# Editing a minibinder against a DUF3037 protein

The binder covers a mostly helical surface on its target, a DUF3037 domain-containing protein from Bacteroidota. A tryptophan and several other hydrophobic side chains offer places to pack, while acidic residues and short loops supply polar partners.

Target sequence: MQEKHLYEYAMIRVVPVLEREEFLNVGVAVFSKRAKFIKVLWTINESKIALLSDELDIDQIRLNLQSFEKVALGDKECGPIAKLDITERFRWLTSTRSSALQVSKTHAGLSDDLEKTAQRLFENLVL

Starting binder, 92 residues: MEEELKRLKKLYKEFLFSTEESFFDNFSEAFRFSYYLAKKLGAKRLVKEADEFYERVKNISRKDKKLPILQNNFMISFFAAVSRKLKRAIRQ

Computed backbone of the complex, before any changes:
């Protein structure tokens, strides 16, 4: 019997104007409580972002995404949010925000290789 | 105003990458400067939001794990709004 892990994921999105319901997926956050797995993958396509809005600060978006990745890694020397347990870090990553970076609804799946699943989600949903 | 935007971005970056020890000091610096800019720019809604946030958190202990979460979430939103207002003022 193959061992499979329940996981959750959400897409990280740039949303310049919420009311227009336009966005670009720029990352994915992947989490499995039982497997103690959490990972953020992200990328910046400057051309696509510039087409979406001329008011977005790409350097700011990059800084926020780098901060998300650090929280996912859980390096306790990287501040009090990264010090939280893995479930609390995922809840923070997927919380509702009022900035240009938003996160999608959480989705669920089963995986026997969470690293490969995270990469596949990133390739299919973001790239 | 371009020097103020540079300082705002610098304070925000320092806040985002705070250590556990520097977090609250970095938050205070970024928040105070953002608040000053919101007032200078006449952004009454942003000033009101910052006042309401302060009232919400002023009695929460620094030992409470909720405080840095609330501060982080607020600062991300508040910085984005203040920096946008400042950039628009610079372009005018």

All structures and binding outcomes here are computed predictions, with no measurements behind them.

The binder makes contact mainly through its first and fourth helices. Each variant edits the baseline, meaning the best binder so far, and its edits carry forward only if it becomes the new baseline.

1. Isoleucine 69 to phenylalanine enlarges a fourth-helix side chain that rests on target Leu84. Predicted binding is on par with the baseline. The ring moves to target Arg91, Trp92 and Ser95, apparently trading one patch for another of similar value.

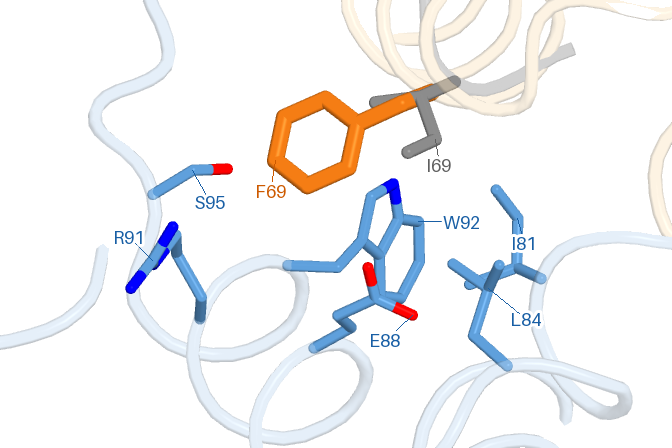
Isoleucine 69 (gray) to phenylalanine (orange), with target residues including Leu84, Arg91 and Trp92 in blue. Here and below, any dashes link polar atoms that lie close in one sampled model; the text goes by what most predictions agree on, which may be fewer bonds.

2. Tyrosine 12 to threonine and phenylalanine 17 to tyrosine both alter the first helix. Binder Tyr12 hydrogen-bonds to target Asn64, and binder Phe17 lies against target Leu63, Gln66 and Lys70. The modelled interface becomes much weaker. No reliable bound arrangement emerges, so neither edit can be singled out.

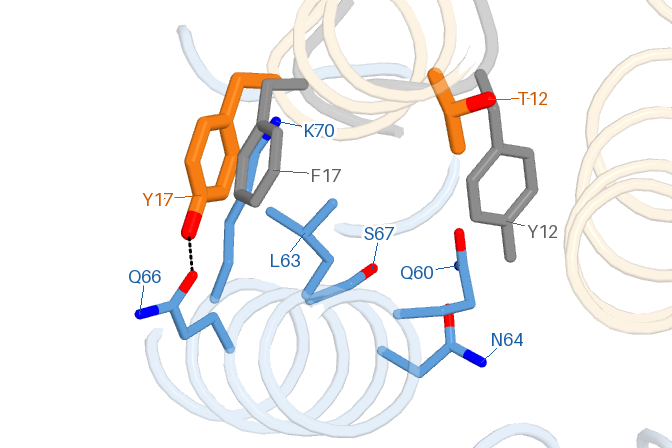
Tyrosine 12 to threonine and phenylalanine 17 to tyrosine, with target Leu63, Asn64 and Lys70.

3. Leucine 16 to phenylalanine comes with isoleucine 76 to histidine. The leucine meets target Leu63, while the isoleucine only grazes target Asn64, Trp92, Arg97 and Ser99. The pair is predicted to make a far poorer binder. Its placement is uncertain, leaving crowding or a poorly accommodated polar ring as guesses.

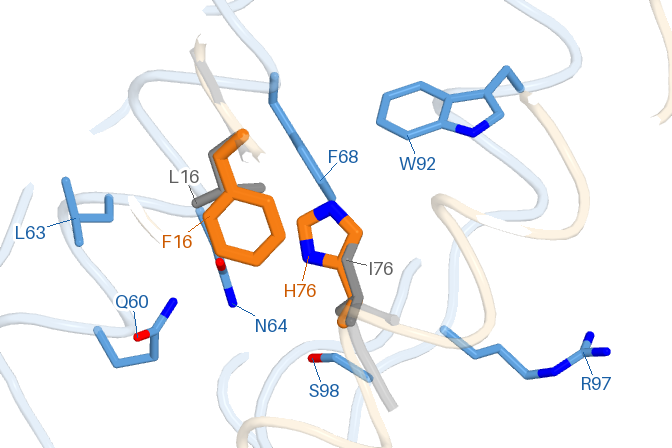
Leucine 16 to phenylalanine and isoleucine 76 to histidine, with target Leu63, Asn64 and Trp92.

4. Asparagine 72 to threonine changes a fourth-helix residue lying against target Ile81. The edit is expected to improve binding greatly, and this variant becomes the baseline. The threonine reaches both Ile81 and Trp92 on the target, and binder Leu16 and Phe17 pick up target Ser67. A compact side chain with a methyl group probably suits this hydrophobic spot better than a polar amide.

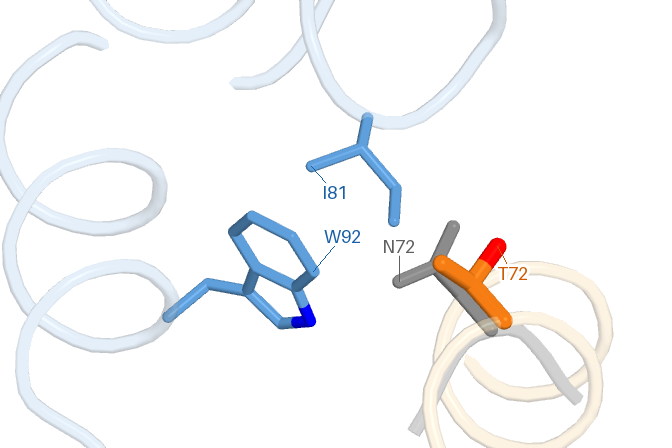
Asparagine 72 to threonine, with target Ile81 and Trp92.

5. Phenylalanine 23 to tryptophan enlarges a second-helix contact with target Pro80, and lysine 87 to tyrosine replaces the salt-bridge partner of target Asp57. The computed complex shows impaired binding. The tryptophan adds target Gly79, but the tyrosine merely brushes target Asp54. Losing the charge pair may outweigh the extra packing.

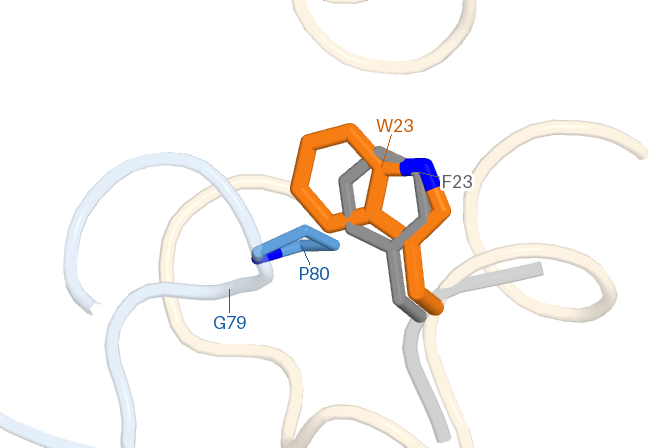
Phenylalanine 23 to tryptophan, with target Gly79 and Pro80.

6. Isoleucine 69 to phenylalanine returns, now alongside binder Thr72, with the isoleucine still on target Leu84. The binder is predicted to hold on much more loosely than the baseline. The ring leaves Leu84 for target Trp92. Since the threonine already touches that tryptophan, the exchange may now offer less than it does in the starting design.

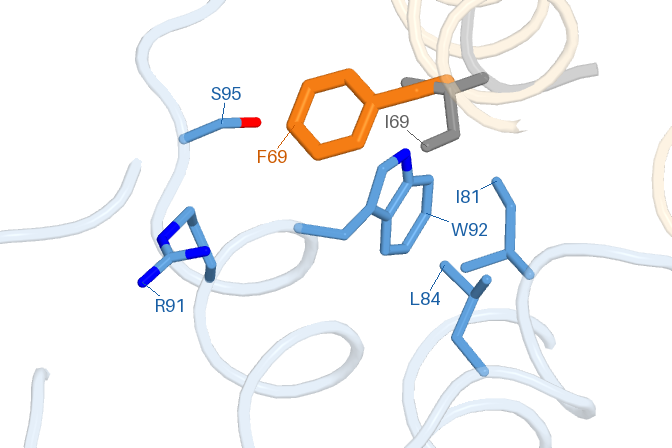
Isoleucine 69 to phenylalanine, with target Ile81, Leu84 and Trp92.

7. Leucine 16 to tryptophan accompanies isoleucine 76 to lysine. The leucine sits on target Leu63 and Ser67, and the isoleucine skims target Asn64, Trp92 and Ser99. Predicted binding is far looser. Both new residues meet target Trp92, and the lysine hydrogen-bonds to its backbone and to target Thr96, while binder Ser77 loses its bond to target Ser98. The new bonds may not repay the displaced contacts and the cost of partly burying a charge.

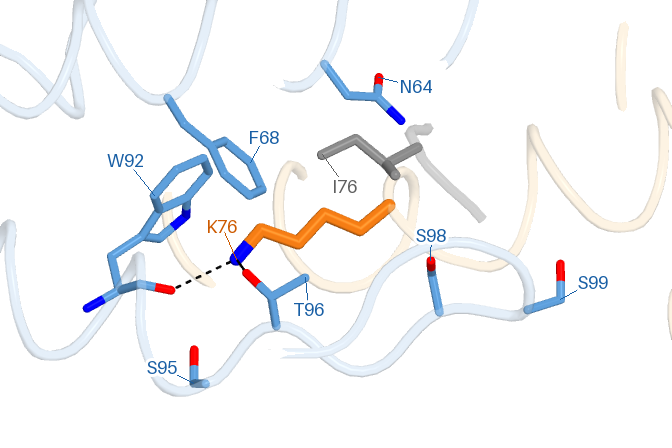
Isoleucine 76 to lysine, with target Trp92, Thr96 and Ser98.

8. Isoleucine 69 to serine and threonine 72 to tryptophan replace residues that together cover target Leu84, Ile81 and Trp92. The interface is computed to become much weaker. The serine hydrogen-bonds to target Trp92, and the new ring contacts target Phe68, Ile81 and Trp92. Packing on target Ser67 and a salt bridge to target Glu88 disappear, suggesting that the binder shifts.

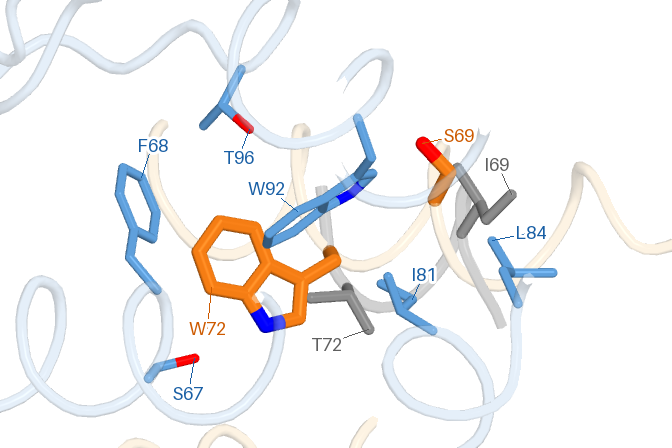
Isoleucine 69 to serine and threonine 72 to tryptophan, with target Phe68, Ile81, Leu84 and Trp92.

9. Isoleucine 76 to methionine joins phenylalanine 79 to tyrosine. The isoleucine lightly touches target Asn64, Trp92 and Ser99, and the phenylalanine rests on target Gln60. The prediction is a better binder, which becomes the baseline. The methionine settles against target Asn64 and Phe68, the tyrosine keeps Gln60, and binder Lys9 switches its salt bridge from target Asp57 to Asp59. Methionine's flexible reach may help, though neither edit is tested alone.

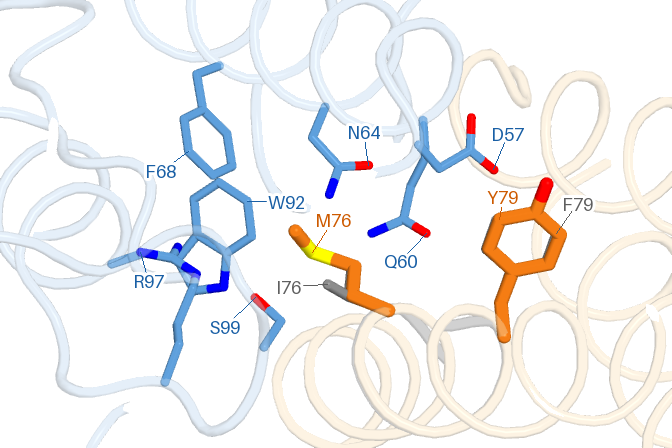
Isoleucine 76 to methionine and phenylalanine 79 to tyrosine, with target Gln60, Asn64 and Phe68.

10. Phenylalanine 17 to asparagine is paired with serine 83 to tyrosine. The phenylalanine spans target Leu63, Gln66, Ser67 and Lys70, whereas the serine hardly reaches target Gln60. These edits are expected to weaken binding. The asparagine makes only a hydrogen bond to target Lys70, and the tyrosine leans on target Asp57, which loses its salt bridge to binder Lys87. Lost packing and lost charge pairing could both contribute.

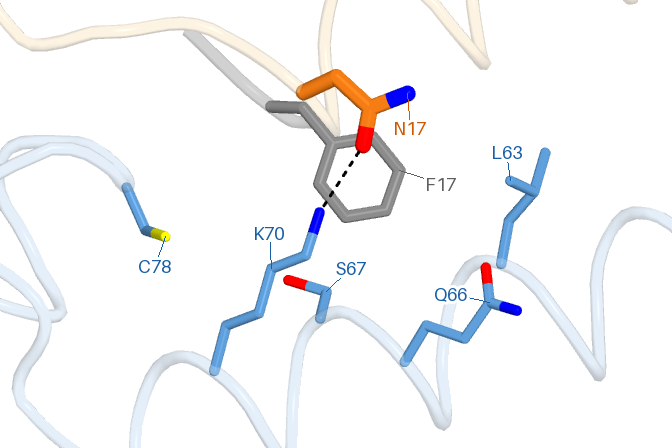
Phenylalanine 17 to asparagine, with target Leu63, Gln66, Ser67 and Lys70.

11. Threonine 19 to lysine alters a loop residue grazing target Glu77 and Gly79, while asparagine 73 to phenylalanine replaces a hydrogen-bond partner of target Trp92. The modelled complex binds less well. The lysine stays peripheral, and the ring lies on target Trp92, Ser95 and Thr96. That packing may not compensate for the missing hydrogen bond and binder Ile69's lost contact with target Ile81.

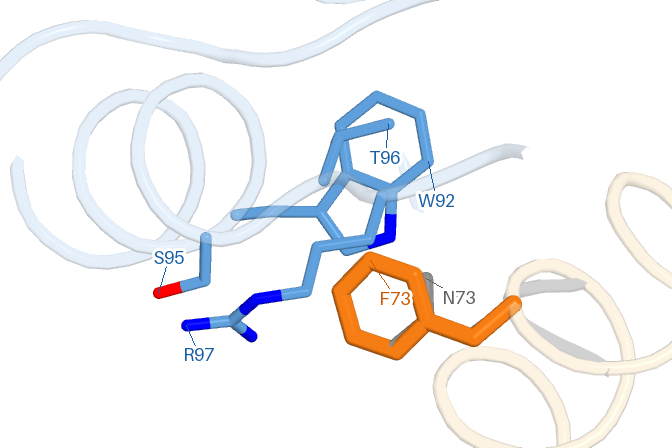
Asparagine 73 to phenylalanine, with target Trp92, Ser95 and Thr96.

12. Isoleucine 69 to phenylalanine is tried on the current baseline, where the isoleucine touches target Ile81, Leu84 and Trp92. The predicted grip is looser. The ring keeps the same partners, so contacts alone do not explain the decline.

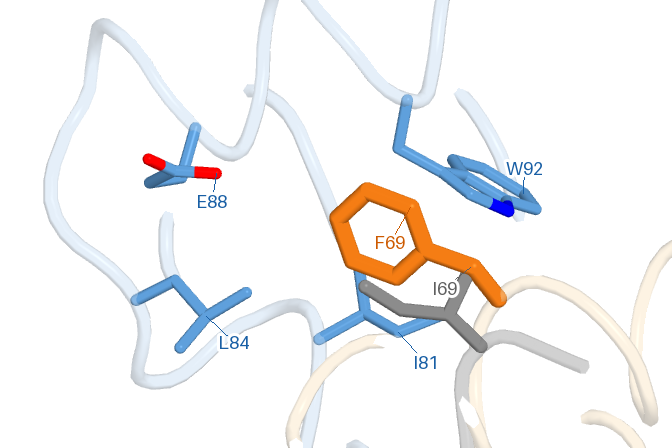
Isoleucine 69 to phenylalanine, with target Ile81, Leu84, Glu88 and Trp92.

13. Alanine 80 to glycine and alanine 81 to glycine trim the fourth helix. The former brushes target Gln60, and the latter has no consistent partner. Computed binding is level with the baseline. The glycines remain just as uninvolved, while binder Tyr12 and the backbone of binder Met76 gain hydrogen bonds to target Gln60. These might offset glycine's tendency to destabilize helices.

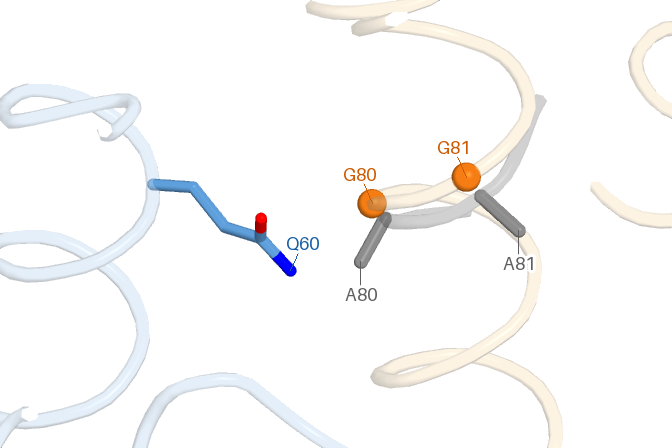
Alanines 80 and 81 to glycine, with target Gln60.

14. Alanine 80 to leucine, near target Gln60, comes with lysine 87 to histidine, at the salt bridge to target Asp57. The modelled interface is neither clearly stronger nor weaker. The leucine reaches target Ser99 and Ala100, but the salt bridge goes, and binder Met76 leaves target Asn64 and Phe68. Gains and losses plausibly cancel.

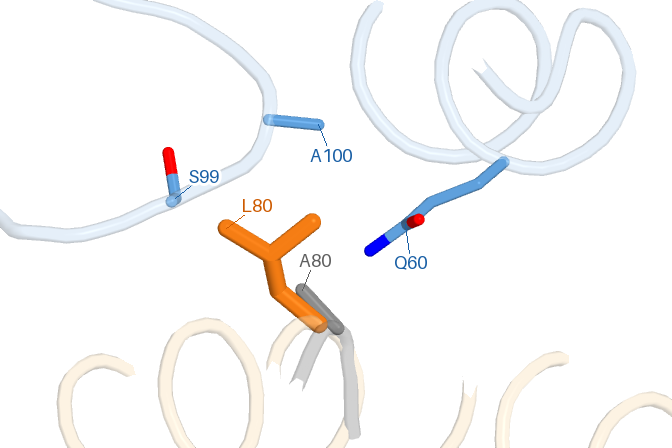
Alanine 80 to leucine, with target Gln60, Ser99 and Ala100.

15. Tyrosine 12 to asparagine and methionine 76 to histidine change two partners of target Asn64, with the methionine also touching target Phe68. A far poorer binder is predicted. The asparagine bonds to target Gln60, the histidine turns to target Trp92, and binder Lys9 loses target Asp59. Giving up these contacts along the target helix is a likely cost.

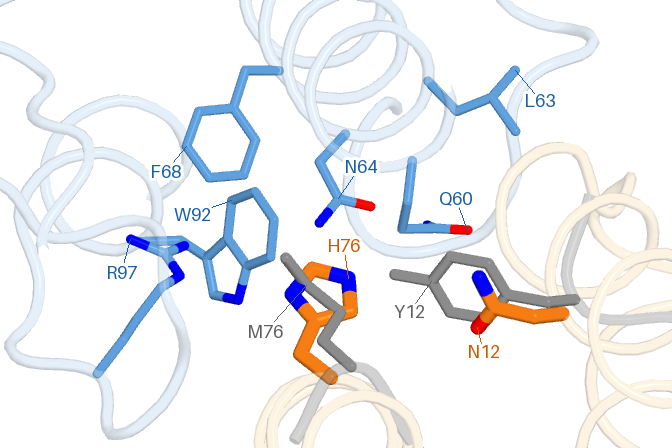
Tyrosine 12 to asparagine and methionine 76 to histidine, with target Gln60, Asn64, Phe68 and Trp92.

16. Leucine 16 to tryptophan and asparagine 73 to leucine alter, respectively, packing on target Leu63 and a hydrogen bond to target Trp92. Binding is expected to weaken sharply. The binder cannot be placed with confidence, though the tryptophan may be too bulky, and leucine's side chain cannot hydrogen-bond.

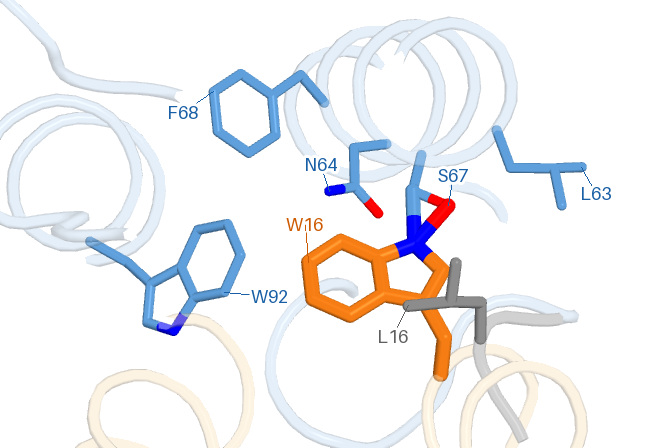
Leucine 16 to tryptophan, with target Leu63, Ser67 and Trp92.

17. Serine 83 to glutamine changes a faint contact with target Gln60, and arginine 88 to proline replaces the salt-bridge partner of target Glu55. The predicted complex shows reduced binding. The glutamine hydrogen-bonds to target Asp57, but the proline finds no lasting partner. The lost charge pair and proline's strain on the helix may outweigh the new bond.

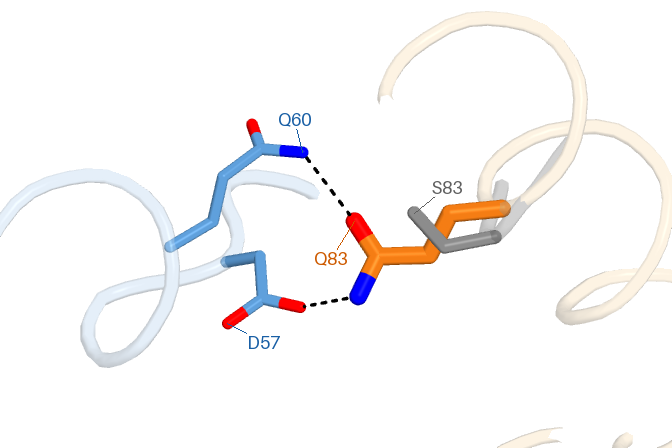
Serine 83 to glutamine, with target Asp57 and Gln60.

The best design overall is variant 9, carrying asparagine 72 to threonine, isoleucine 76 to methionine and phenylalanine 79 to tyrosine. It is predicted to bind far better than the starting design, with a confidently modelled interface.

Final sequence: MEEELKRLKKLYKEFLFSTEESFFDNFSEAFRFSYYLAKKLGAKRLVKEADEFYERVKNISRKDKKLPILQTNFMMSFYAAVSRKLKRAIRQ

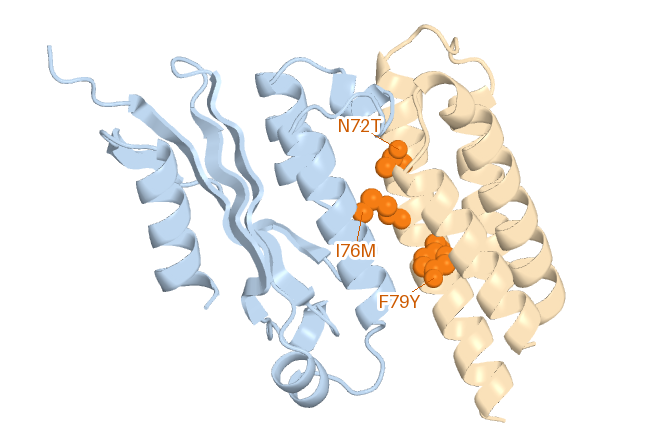
The final complex, with the target pale blue, the binder pale orange and the changed side chains as orange spheres.

The predictions favor modestly sized side chains around target Ile81, Leu84 and Trp92: binder Ile69 for packing, Asn73 for a hydrogen bond, and above all Thr72, the only gain traced to a single edit. Along the target helix from Gln60 to Lys70, they favor the binder's aromatic Tyr12, Phe17 and Tyr79 and its hydrophobic Leu16 and Met76, although this evidence comes from paired edits. Positive charges at binder positions 9, 87 and 88 complement target Asp59, Asp57 and Glu55, though one variant loses the Asp57 pairing without a net penalty.

The predictions argue against phenylalanine at binder position 69 once Thr72 is present. They also disfavor variants with large rings at 16 or 72, histidine or lysine at 76, hydrophobic replacements at 73, or proline at 88. On this surface, extra bulk often finds new contacts without improving predicted binding.